The target is bacterial formylmethanofuran dehydrogenase subunit B, possibly just one domain of it.

Target sequence: MSVFTELVGNIKKRKNVLLLTGYLCDEMELGGRKLSDFAAQIALKLDLPVAATGSSAVPLKEKGVRATRKALAEMVNLTRFPYWGDPITAQRPEMMVFIGYPARMLKSVLPAVKGMETVVLGNMSMKDATFSLPDASLNQYQKNLESLIGSL

Starting binder sequence: SSSSDFSSELVEDESDGKRYVLKLTFDLSNYEDISDEEEYYERIKEALKDIFGDNVKVKKEDGKIHIYISENLLKYYGRDELVLWMRTLI

The predicted pose of the binder on its target:
């Protein structure tokens, strides 16, 4: 079983998964495609709600994604309480999936996330995440995302 | 939004034995989905404290949030990266 098939299997086993999209979704291109296009494919194939940074929710909504503008600090704060007080998901997520955040930012943020599994879909492996894509060049990162999406 | 909702400036602010040297200001008036500014401010303040400890100080002023960044944090990450971080976190 490939690493991507196993990761997709773990995501699909969870009842509530929230995708979090960072500002690099609008800034980074991989093989001529914006990272937001990859994020949208993941959200649509897995039918995930999305907490999107800043105005990036608008392009995602235009692609049919259930996106809501949410500050990352707001989402981190919500994880630190035993009850779930935000309508973005019906229940507390069992897993948060991060795409489009700088690795140095996630290194500081991930330790503050409580009570759920974390997945990082970036080009640098994150030790503090439950699951993380491996270290990769930008070309390999594109291939990793394509393999993940192809396994969905 | 198409326009920047923030500004940044170098400052010199000492409180509680820590020196703060960068101030970021976010104008919440353009944040259409905030129903309770005080609750939003408290959530941001608590989250930033959990992430950065005393290296970030947060203050509220009538429709604005001010983020003060310590000298140590600025030196460690640099101004450009911290600005991008706060624009993501706020």
């Amino acid at each position: 079983m490939s690493v991507f098939t196993e990761l997709v299997g773990n995501i699909k086993k969870r009842k509530n998964v929230l995708l979090l999209t960072g500002y690099l979704c609008d800034e980074m291109e991989l093989g001529g495609r914006k990272l937001s296009d990859f994020a949208a494919q993941i959200a649509l194939k897995l039918d995930l709600p999305v907490a999107a940074t800043g105005s990036s929710a608008v392009p995602l909504k235009e692609k049919g994604v259930r996106a809501t503008r949410k500050a990352l600090a707001e989402m981190v704060n919500l994880t630190r309480f035993p009850y779930w007080g935000d309508p973005i998901t019906a229940q507390r997520p069992e897993m948060m999936v991060f795409i489009g955040y700088p690795a140095r930012m996630l290194k500081s943020v991930l330790p503050a996330v409580k009570g759920m599994e974390t997945v990082v879909l970036g080009n640098m492996s994150m030790k503090d995440a439950t699951f993380s894509l491996p270290d990769a060049s930008l070309n390999q990162y594109q291939k990793n995302l394509e393999s993940l999406i192809g396994s969905l | 939004s198409s326009s920047s909702d923030f500004s940044s400036e170098l400052v010199e602010d000492e409180s509680d034995g820590k020196r703060y040297v960068l101030k970021l200001t976010f104008d919440l008036s353009n944040y259409e989905d905030i129903s309770d500014e005080e609750e939003y401010y408290e959530r941001i303040k608590e989250a930033l404290k959990d992430i950065f400890g005393d290296n970030v100080k947060v203050k509220k002023e009538d429709g604005k949030i001010h983020i003060y960044i310590s000298e140590n944090l600025l030196k460690y990450y640099g101004r450009d990266e911290l600005v991008l971080w706060m624009r993501t976190l706020i």

All structures and binding changes described here are computational predictions, and none has been confirmed by measurement.

## Variant 1: A47L

Q: Could you tell me whether A47L improves the binder's affinity for the target?

A: No, predicted affinity drops. The mutation enlarges a small side chain in the binder's first helix. Neither design has a reliably modelled position on the target, so contacts cannot explain the drop. The starting design remains the running best.

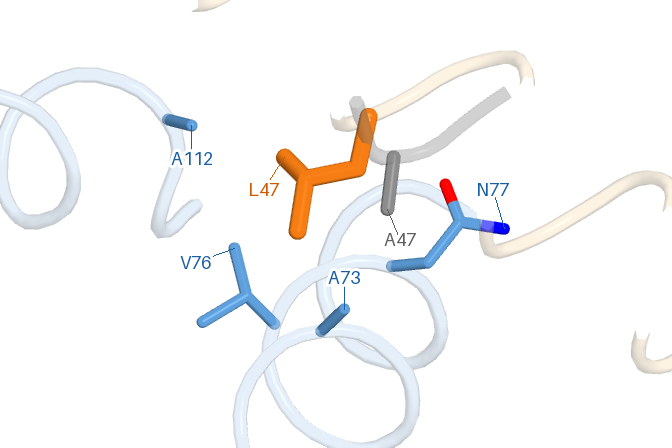
A47L, with the old side chain in gray, the new one in orange, and target residues Ala73, Val76, Asn77 and Ala112 in blue. Here and below, any dashes link polar atoms that lie close in one sampled model; only those that persist from model to model count as bonds in the text.

## Variant 2: E46S, I51L, T88F

Q: Tell me if E46S, I51L and T88F together compromise binding.

A: Yes, predicted binding is compromised. The binder's first helix loses a negative charge and trades isoleucine for leucine, while its third gains an aromatic ring. Placement on the target stays uncertain, and no one mutation can be blamed. None is kept.

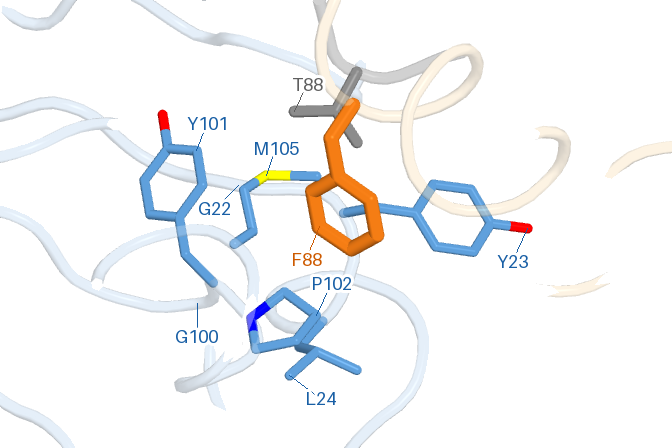
T88F with target residues including Tyr23, Tyr101, Pro102 and Met105.

## Variant 3: Y31V, E81I

Q: Briefly, what do Y31V and E81I do to binding?

A: They are predicted to impair it. Branched hydrophobic side chains replace a tyrosine in a binder loop and a glutamate in the third helix. There is still no trustworthy arrangement from which to read a cause, and both are discarded.

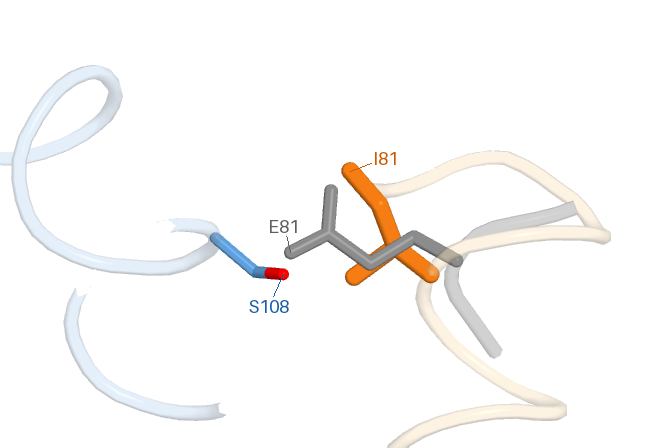
E81I near target Ser108, with the old binder overlaid on the new pose.

## Variant 4: L84K

Q: Will the target be bound less tightly after L84K?

A: No, it is predicted to be bound far more tightly. The binder now takes up a well-defined position, with Lys84 in its third helix lying against target Tyr23 and forming a salt bridge with target Glu27. Lysine suits this spot because its hydrocarbon stem can rest on a ring while its charged tip reaches an acid. Leucine offers no such charge, so the pairing probably helps fix the binder's orientation. This variant becomes the running best.

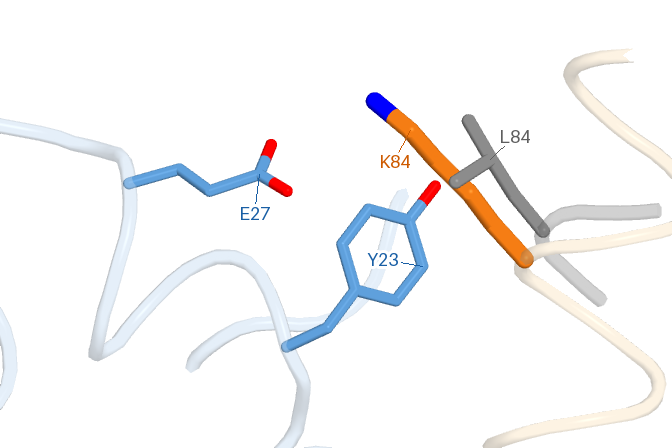
L84K with target Tyr23 and Glu27.

## Variant 5: A47R, L89F, I90L

Q: Where does the variant with A47R, L89F and I90L stand relative to the running best?

A: Far behind in predicted binding. In the running best, binder Ala47 sits against target Ala73 and Asn77. Binder Leu89, in the third helix, nestles among target Leu72, Ala73 and Met105 and makes a backbone hydrogen bond with Ala73. The binder's terminal Ile90 only grazes target Ala71.

The variant has no dependable placement. Arginine and phenylalanine may crowd the close fit around target Ala73, though their effects cannot be separated. All three mutations are dropped.

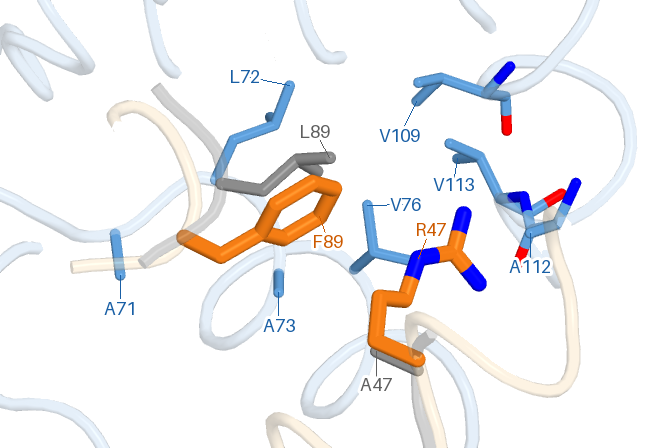
L89F and A47R overlaid on the earlier design's pose, with target residues including Leu72, Ala73, Val76 and Val109.

## Variant 6: K84I, I90T

Q: Do K84I and I90T improve affinity for the target?

A: No, computed affinity falls. Binder Ile84 gives up lysine's contact with target Tyr23 and its salt bridge with Glu27, meeting target Pro102 and Met105 instead. Binder Thr90 merely brushes target Thr53, Gly54, Arg69 and Ala71.

The whole binder shifts. Its Glu46 loses a hydrogen bond to target Asn77, and its Arg43 comes close to the like-charged target Lys70. Losing the lysine anchor is a plausible cause, although I90T may contribute. Neither mutation is kept.

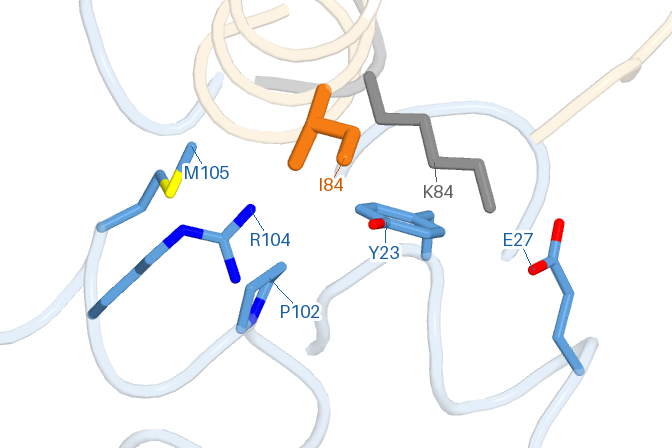
K84I with target Tyr23, Glu27, Pro102, Arg104 and Met105.

## Variant 7: A47D

Q: Tell me whether A47D weakens binding.

A: Yes, predicted binding is much weaker. Binder Ala47 fits against target Ala73 and Asn77, whereas aspartate leaves the binder without a credible docking position. A carboxylate is costly to strip of water, and this site probably offers it too little room and no compensating charge. Alanine stays.

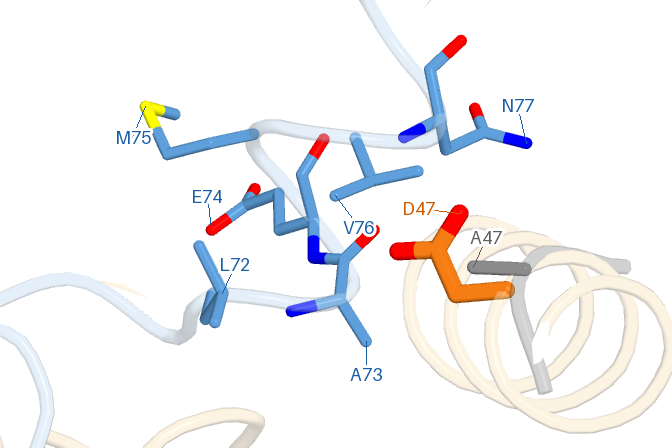
A47D overlaid on the earlier design's pose, with target residues including Ala73, Glu74, Val76 and Asn77.

## Variant 8: A47M, L89F, I90V

Q: In short, how do A47M, L89F and I90V affect binding?

A: They impair it severely in the prediction. The close fit of binder Ala47 and Leu89 around target Ala73 gives way to an uncertain placement. All the new side chains are hydrophobic, so extra bulk at 47 or 89 is a likelier problem than polarity. Variant 5 also contained L89F, but neither variant tests it alone. The running best is unchanged.

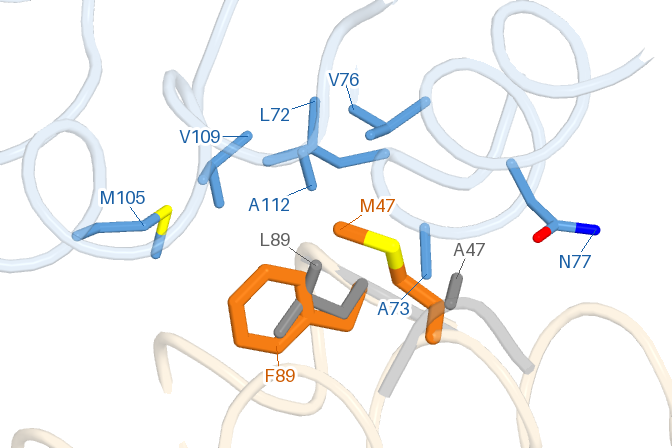
L89F and A47M with target residues including Leu72, Ala73, Val76 and Met105.

## Variant 9: W85M, T88D

Q: Will the binder hold the target less tightly after W85M and T88D?

A: No, it is expected to hold it more tightly. Both positions lie in the binder's third helix. Trp85 touched target Arg104 and Met105, and the slimmer Met85 retains only Met105.

Binder Thr88 lay among target Thr53, Gly54, Leu72, Tyr101 and Met105. Asp88 preserves its backbone hydrogen bond with Leu72 and adds hydrogen bonds to target Thr53 and the backbone of Tyr23 and Gly54. Backbone NH and hydroxyl groups are good partners for a carboxylate, which may explain why this site accepts one.

In the binder's second helix, Tyr76 and Tyr77 also gain contacts with target Arg104, while binder Leu89 leaves Met105. The two mutations share the credit and enter the running best.

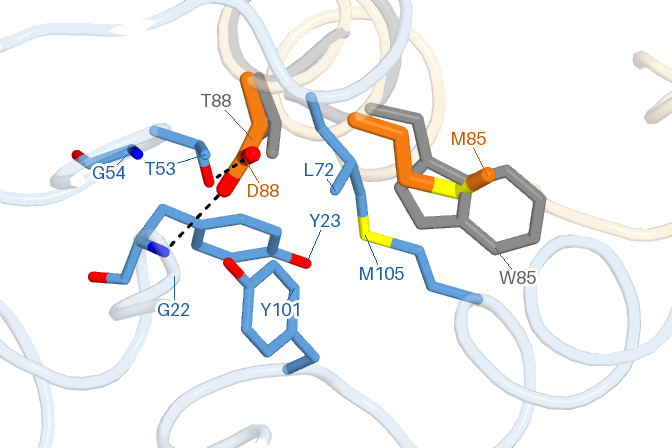
T88D and W85M with target residues including Tyr23, Thr53, Gly54, Leu72 and Met105.

## Variant 10: L24I, R43A, Y77F

Q: Would you tell me how the variant with L24I, R43A and Y77F compares with the running best?

A: It comes out ahead in modelled binding. Binder position 24, in a strand, makes no lasting target contact either way. In the first helix, Ala43 still touches target Asn77 but forfeits arginine's salt bridge with Glu74. Binder Phe77 stays against target Arg104 without tyrosine's hydrogen bonds to the Arg104 backbone and Ser108. Binder Glu46 also loses its hydrogen bond to target Asn77.

These losses do not explain a gain. Binder Ala47 now reaches target Val76, so the first helix may sit more snugly. All three mutations are carried forward.

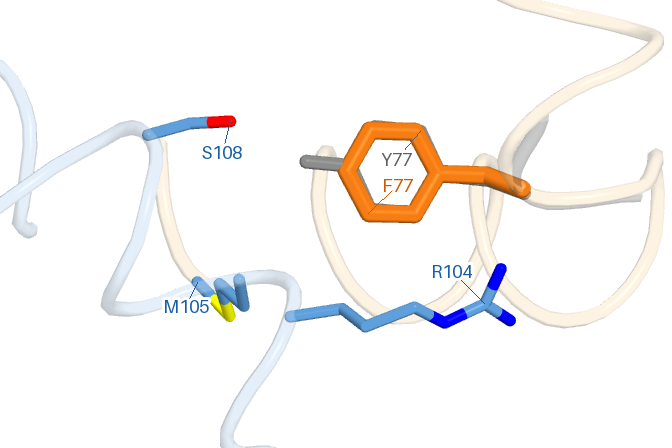
Y77F with target Arg104, Met105 and Ser108.

## Variant 11: A43I, L48I, I51M

Q: Could you say whether A43I, L48I and I51M improve affinity?

A: No, affinity is predicted to decline. All lie in the binder's first helix. Ile43 adds contact with target Glu74, Ile48 skims target Ala73 as leucine did, and Met51 keeps isoleucine's partners, target Val76, Ser108 and Val109.

However, binder Ile44 leaves target Ala73, and binder Ala47 leaves target Val76 and Asn77. The reshaped side chains may prop the helix away from the surface. None is retained.

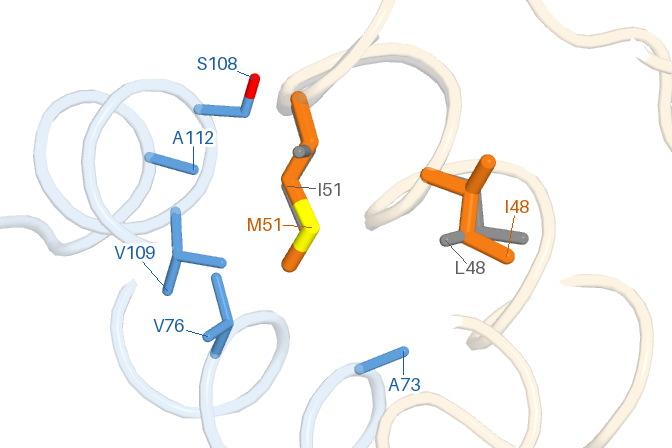
I51M and L48I with target Ala73, Val76, Ser108, Val109 and Ala112.

## Variant 12: F6V, Y40H, A47G

Q: Tell me if F6V, Y40H and A47G compromise binding.

A: No, predicted binding is essentially intact. Binder position 6 is in a loop with no persistent target contact. In the first helix, His40 grazes target Ala71 and Glu74 just as tyrosine did. Gly47 loses alanine's fit against target Ala73, Val76 and Asn77, leaving only faint contact.

Neighbors may compensate: binder Leu48 settles onto target Ala73 as Ile44 leaves it, and binder Asp50 meets target Arg80 as Glu46 loses its salt bridge there. The running best stands.

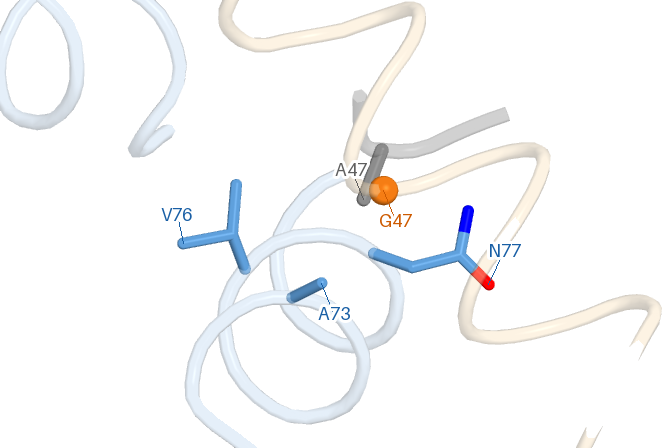
A47G with target Ala73, Val76 and Asn77.

## Variant 13: A47I, D50R

Q: Briefly, what do A47I and D50R mean for binding?

A: The prediction is weaker binding. Binder Ile47 touches the same target residues as alanine, but binder Ala43 and Ile44 lose their contacts with target Asn77 and Ala73. Further along the first helix, Asp50 rested on target Ala112, whereas Arg50 brings a positive charge up against target Arg80. Binder Glu46 loses its salt bridge with that arginine. Bulk and repulsion could both contribute, and neither mutation is kept.

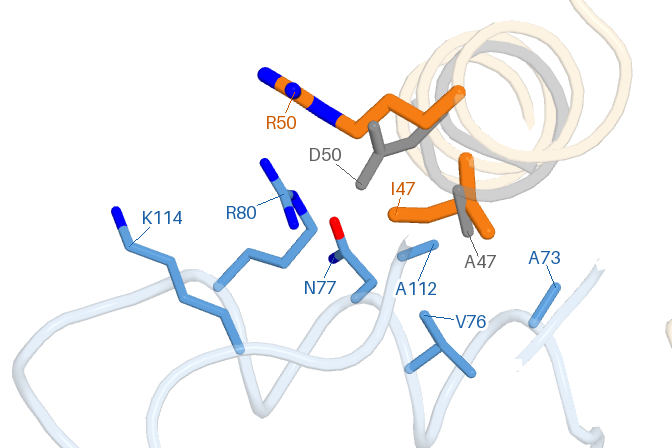
A47I and D50R with target residues including Ala73, Val76, Asn77, Arg80 and Ala112.

## Variant 14: A47M, F77S, K84V

Q: Will the target be bound less tightly after A47M, F77S and K84V?

A: Yes, far less tightly according to the prediction. The mutations enlarge binder Ala47 beside target Ala73, remove the ring resting on target Arg104, and eliminate the lysine paired with target Glu27. Each helix is altered at a contact point, and no reliable binding arrangement emerges. The loss cannot be apportioned, and the variant is set aside.

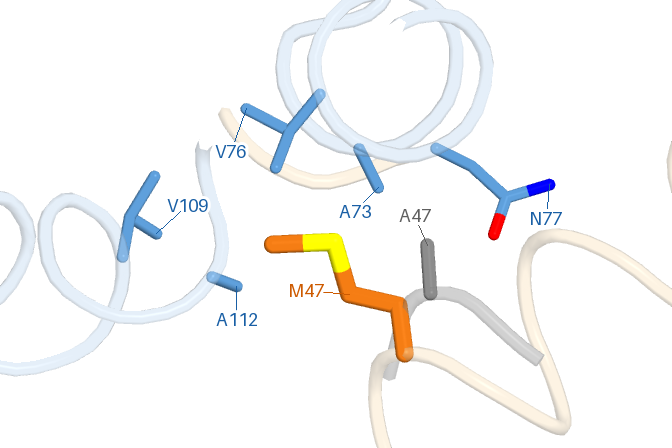
A47M with target Ala73, Val76, Asn77, Val109 and Ala112.

## Variant 15: D88E, I90R

Q: Where do D88E and I90R leave the binder relative to the running best?

A: Far behind in computed binding, with no convincing position on the target. Glutamate keeps the charge of binder Asp88 but is a methylene longer, perhaps too long for the hydrogen bonds with target Tyr23, Thr53 and Gly54. Binder Ile90 lightly touched target Arg69 and Ala71, so arginine there could also introduce repulsion. Either may be responsible, and both are discarded.

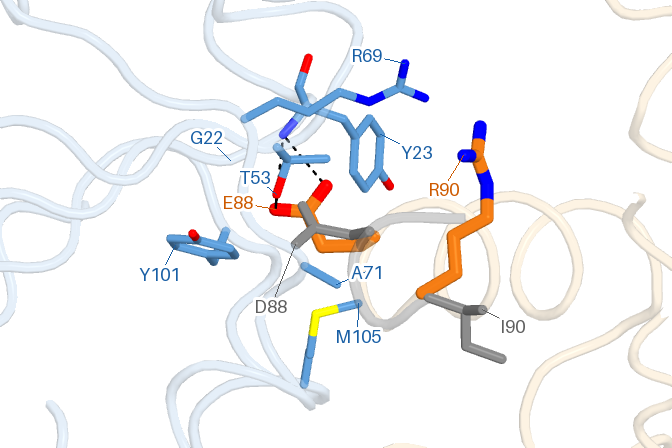
D88E and I90R with target residues including Tyr23, Thr53, Arg69 and Ala71.

## Variant 16: S2N

Q: Does S2N improve affinity for the target?

A: No, predicted affinity holds about steady. One small polar residue replaces another in the binder's N-terminal loop, and neither stays in contact with the target. The mutation is not adopted.

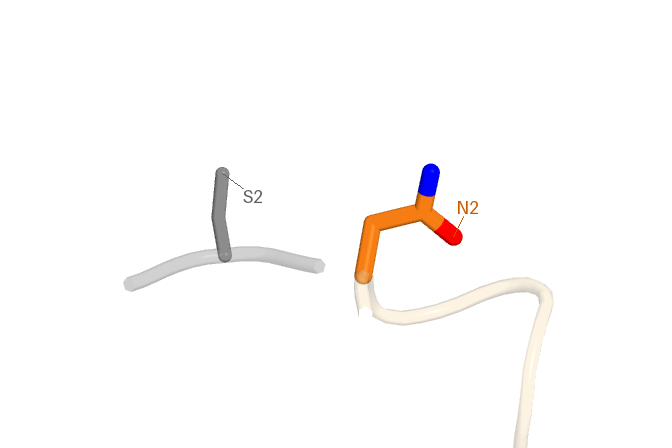
S2N with the old binder overlaid on the new pose and no target residue near enough to draw.

## Variant 17: I44V, A47G

Q: Tell me whether I44V and A47G harm binding.

A: No, modelled binding is about the same. Both shorten side chains in the binder's first helix, loosening their contact with target Ala73. Binder Leu89 also leaves Ala73, and the salt bridge from binder Glu46 to target Arg80 disappears. New contacts may offset this, as binder Tyr31 reaches target Arg69 and binder Tyr40 settles against target Ala71 and Glu74. The running best is retained.

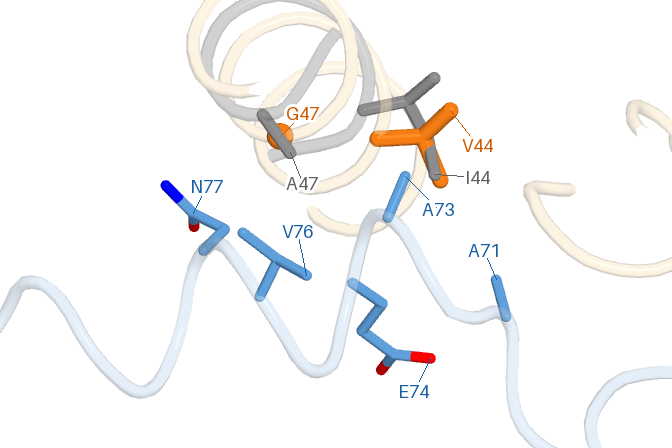
A47G and I44V with target Ala71, Ala73, Glu74, Val76 and Asn77.

## What the target wants

The best design overall is variant 10, which carries L24I, R43A, Y77F, L84K, W85M and T88D and is predicted to bind far better than the start.

Final binder sequence: SSSSDFSSELVEDESDGKRYVLKITFDLSNYEDISDEEEYYEAIKEALKDIFGDNVKVKKEDGKIHIYISENLLKYFGRDELVKMMRDLI

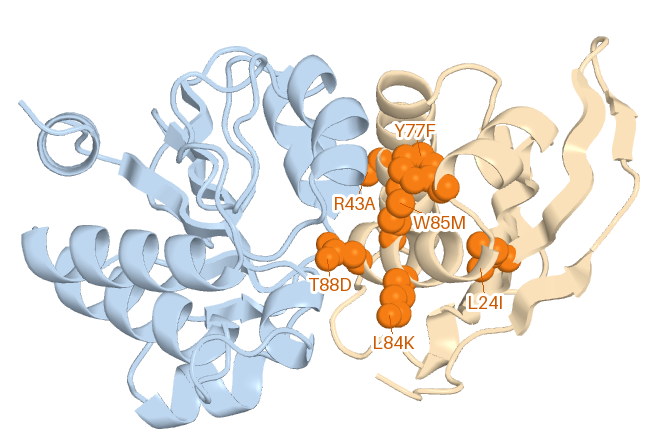
The final complex, with the target in pale blue, the binder in pale orange, and side chains that differ from the start as orange spheres.

In the binder's third helix, the predictions favor lysine at 84, against target Tyr23 and Glu27, the only gain traced to a single mutation. They also favor aspartate at 88, hydrogen bonding with target Tyr23, Thr53 and Gly54, together with methionine at 85 against target Met105. Binder Leu89 fits against target Leu72 and Ala73, and binder positions 88 and 89 both make backbone hydrogen bonds to that stretch.

In the first helix, the predictions favor small residues at 43 and 47, facing the target helix that carries Ala73, Val76 and Asn77. Binder Ile44 and Ile51 supply hydrophobic contact, the latter with target Val76, Ser108 and Val109, and binder Phe52 also meets Ser108. The target's arginines suit acidic or aromatic partners: binder Glu46 pairs with Arg80, while binder Glu81, Tyr76 and Phe77 engage Arg104.

The predictions argue most consistently against anything larger than alanine at binder position 47, although glycine is tolerated in the combinations tried. They also discourage hydrophobic replacements for Lys84, phenylalanine at 89, glutamate at 88, and arginine at 50 or 90, near the target's own arginines. Those last warnings come from variants with several mutations, so each is less certain on its own.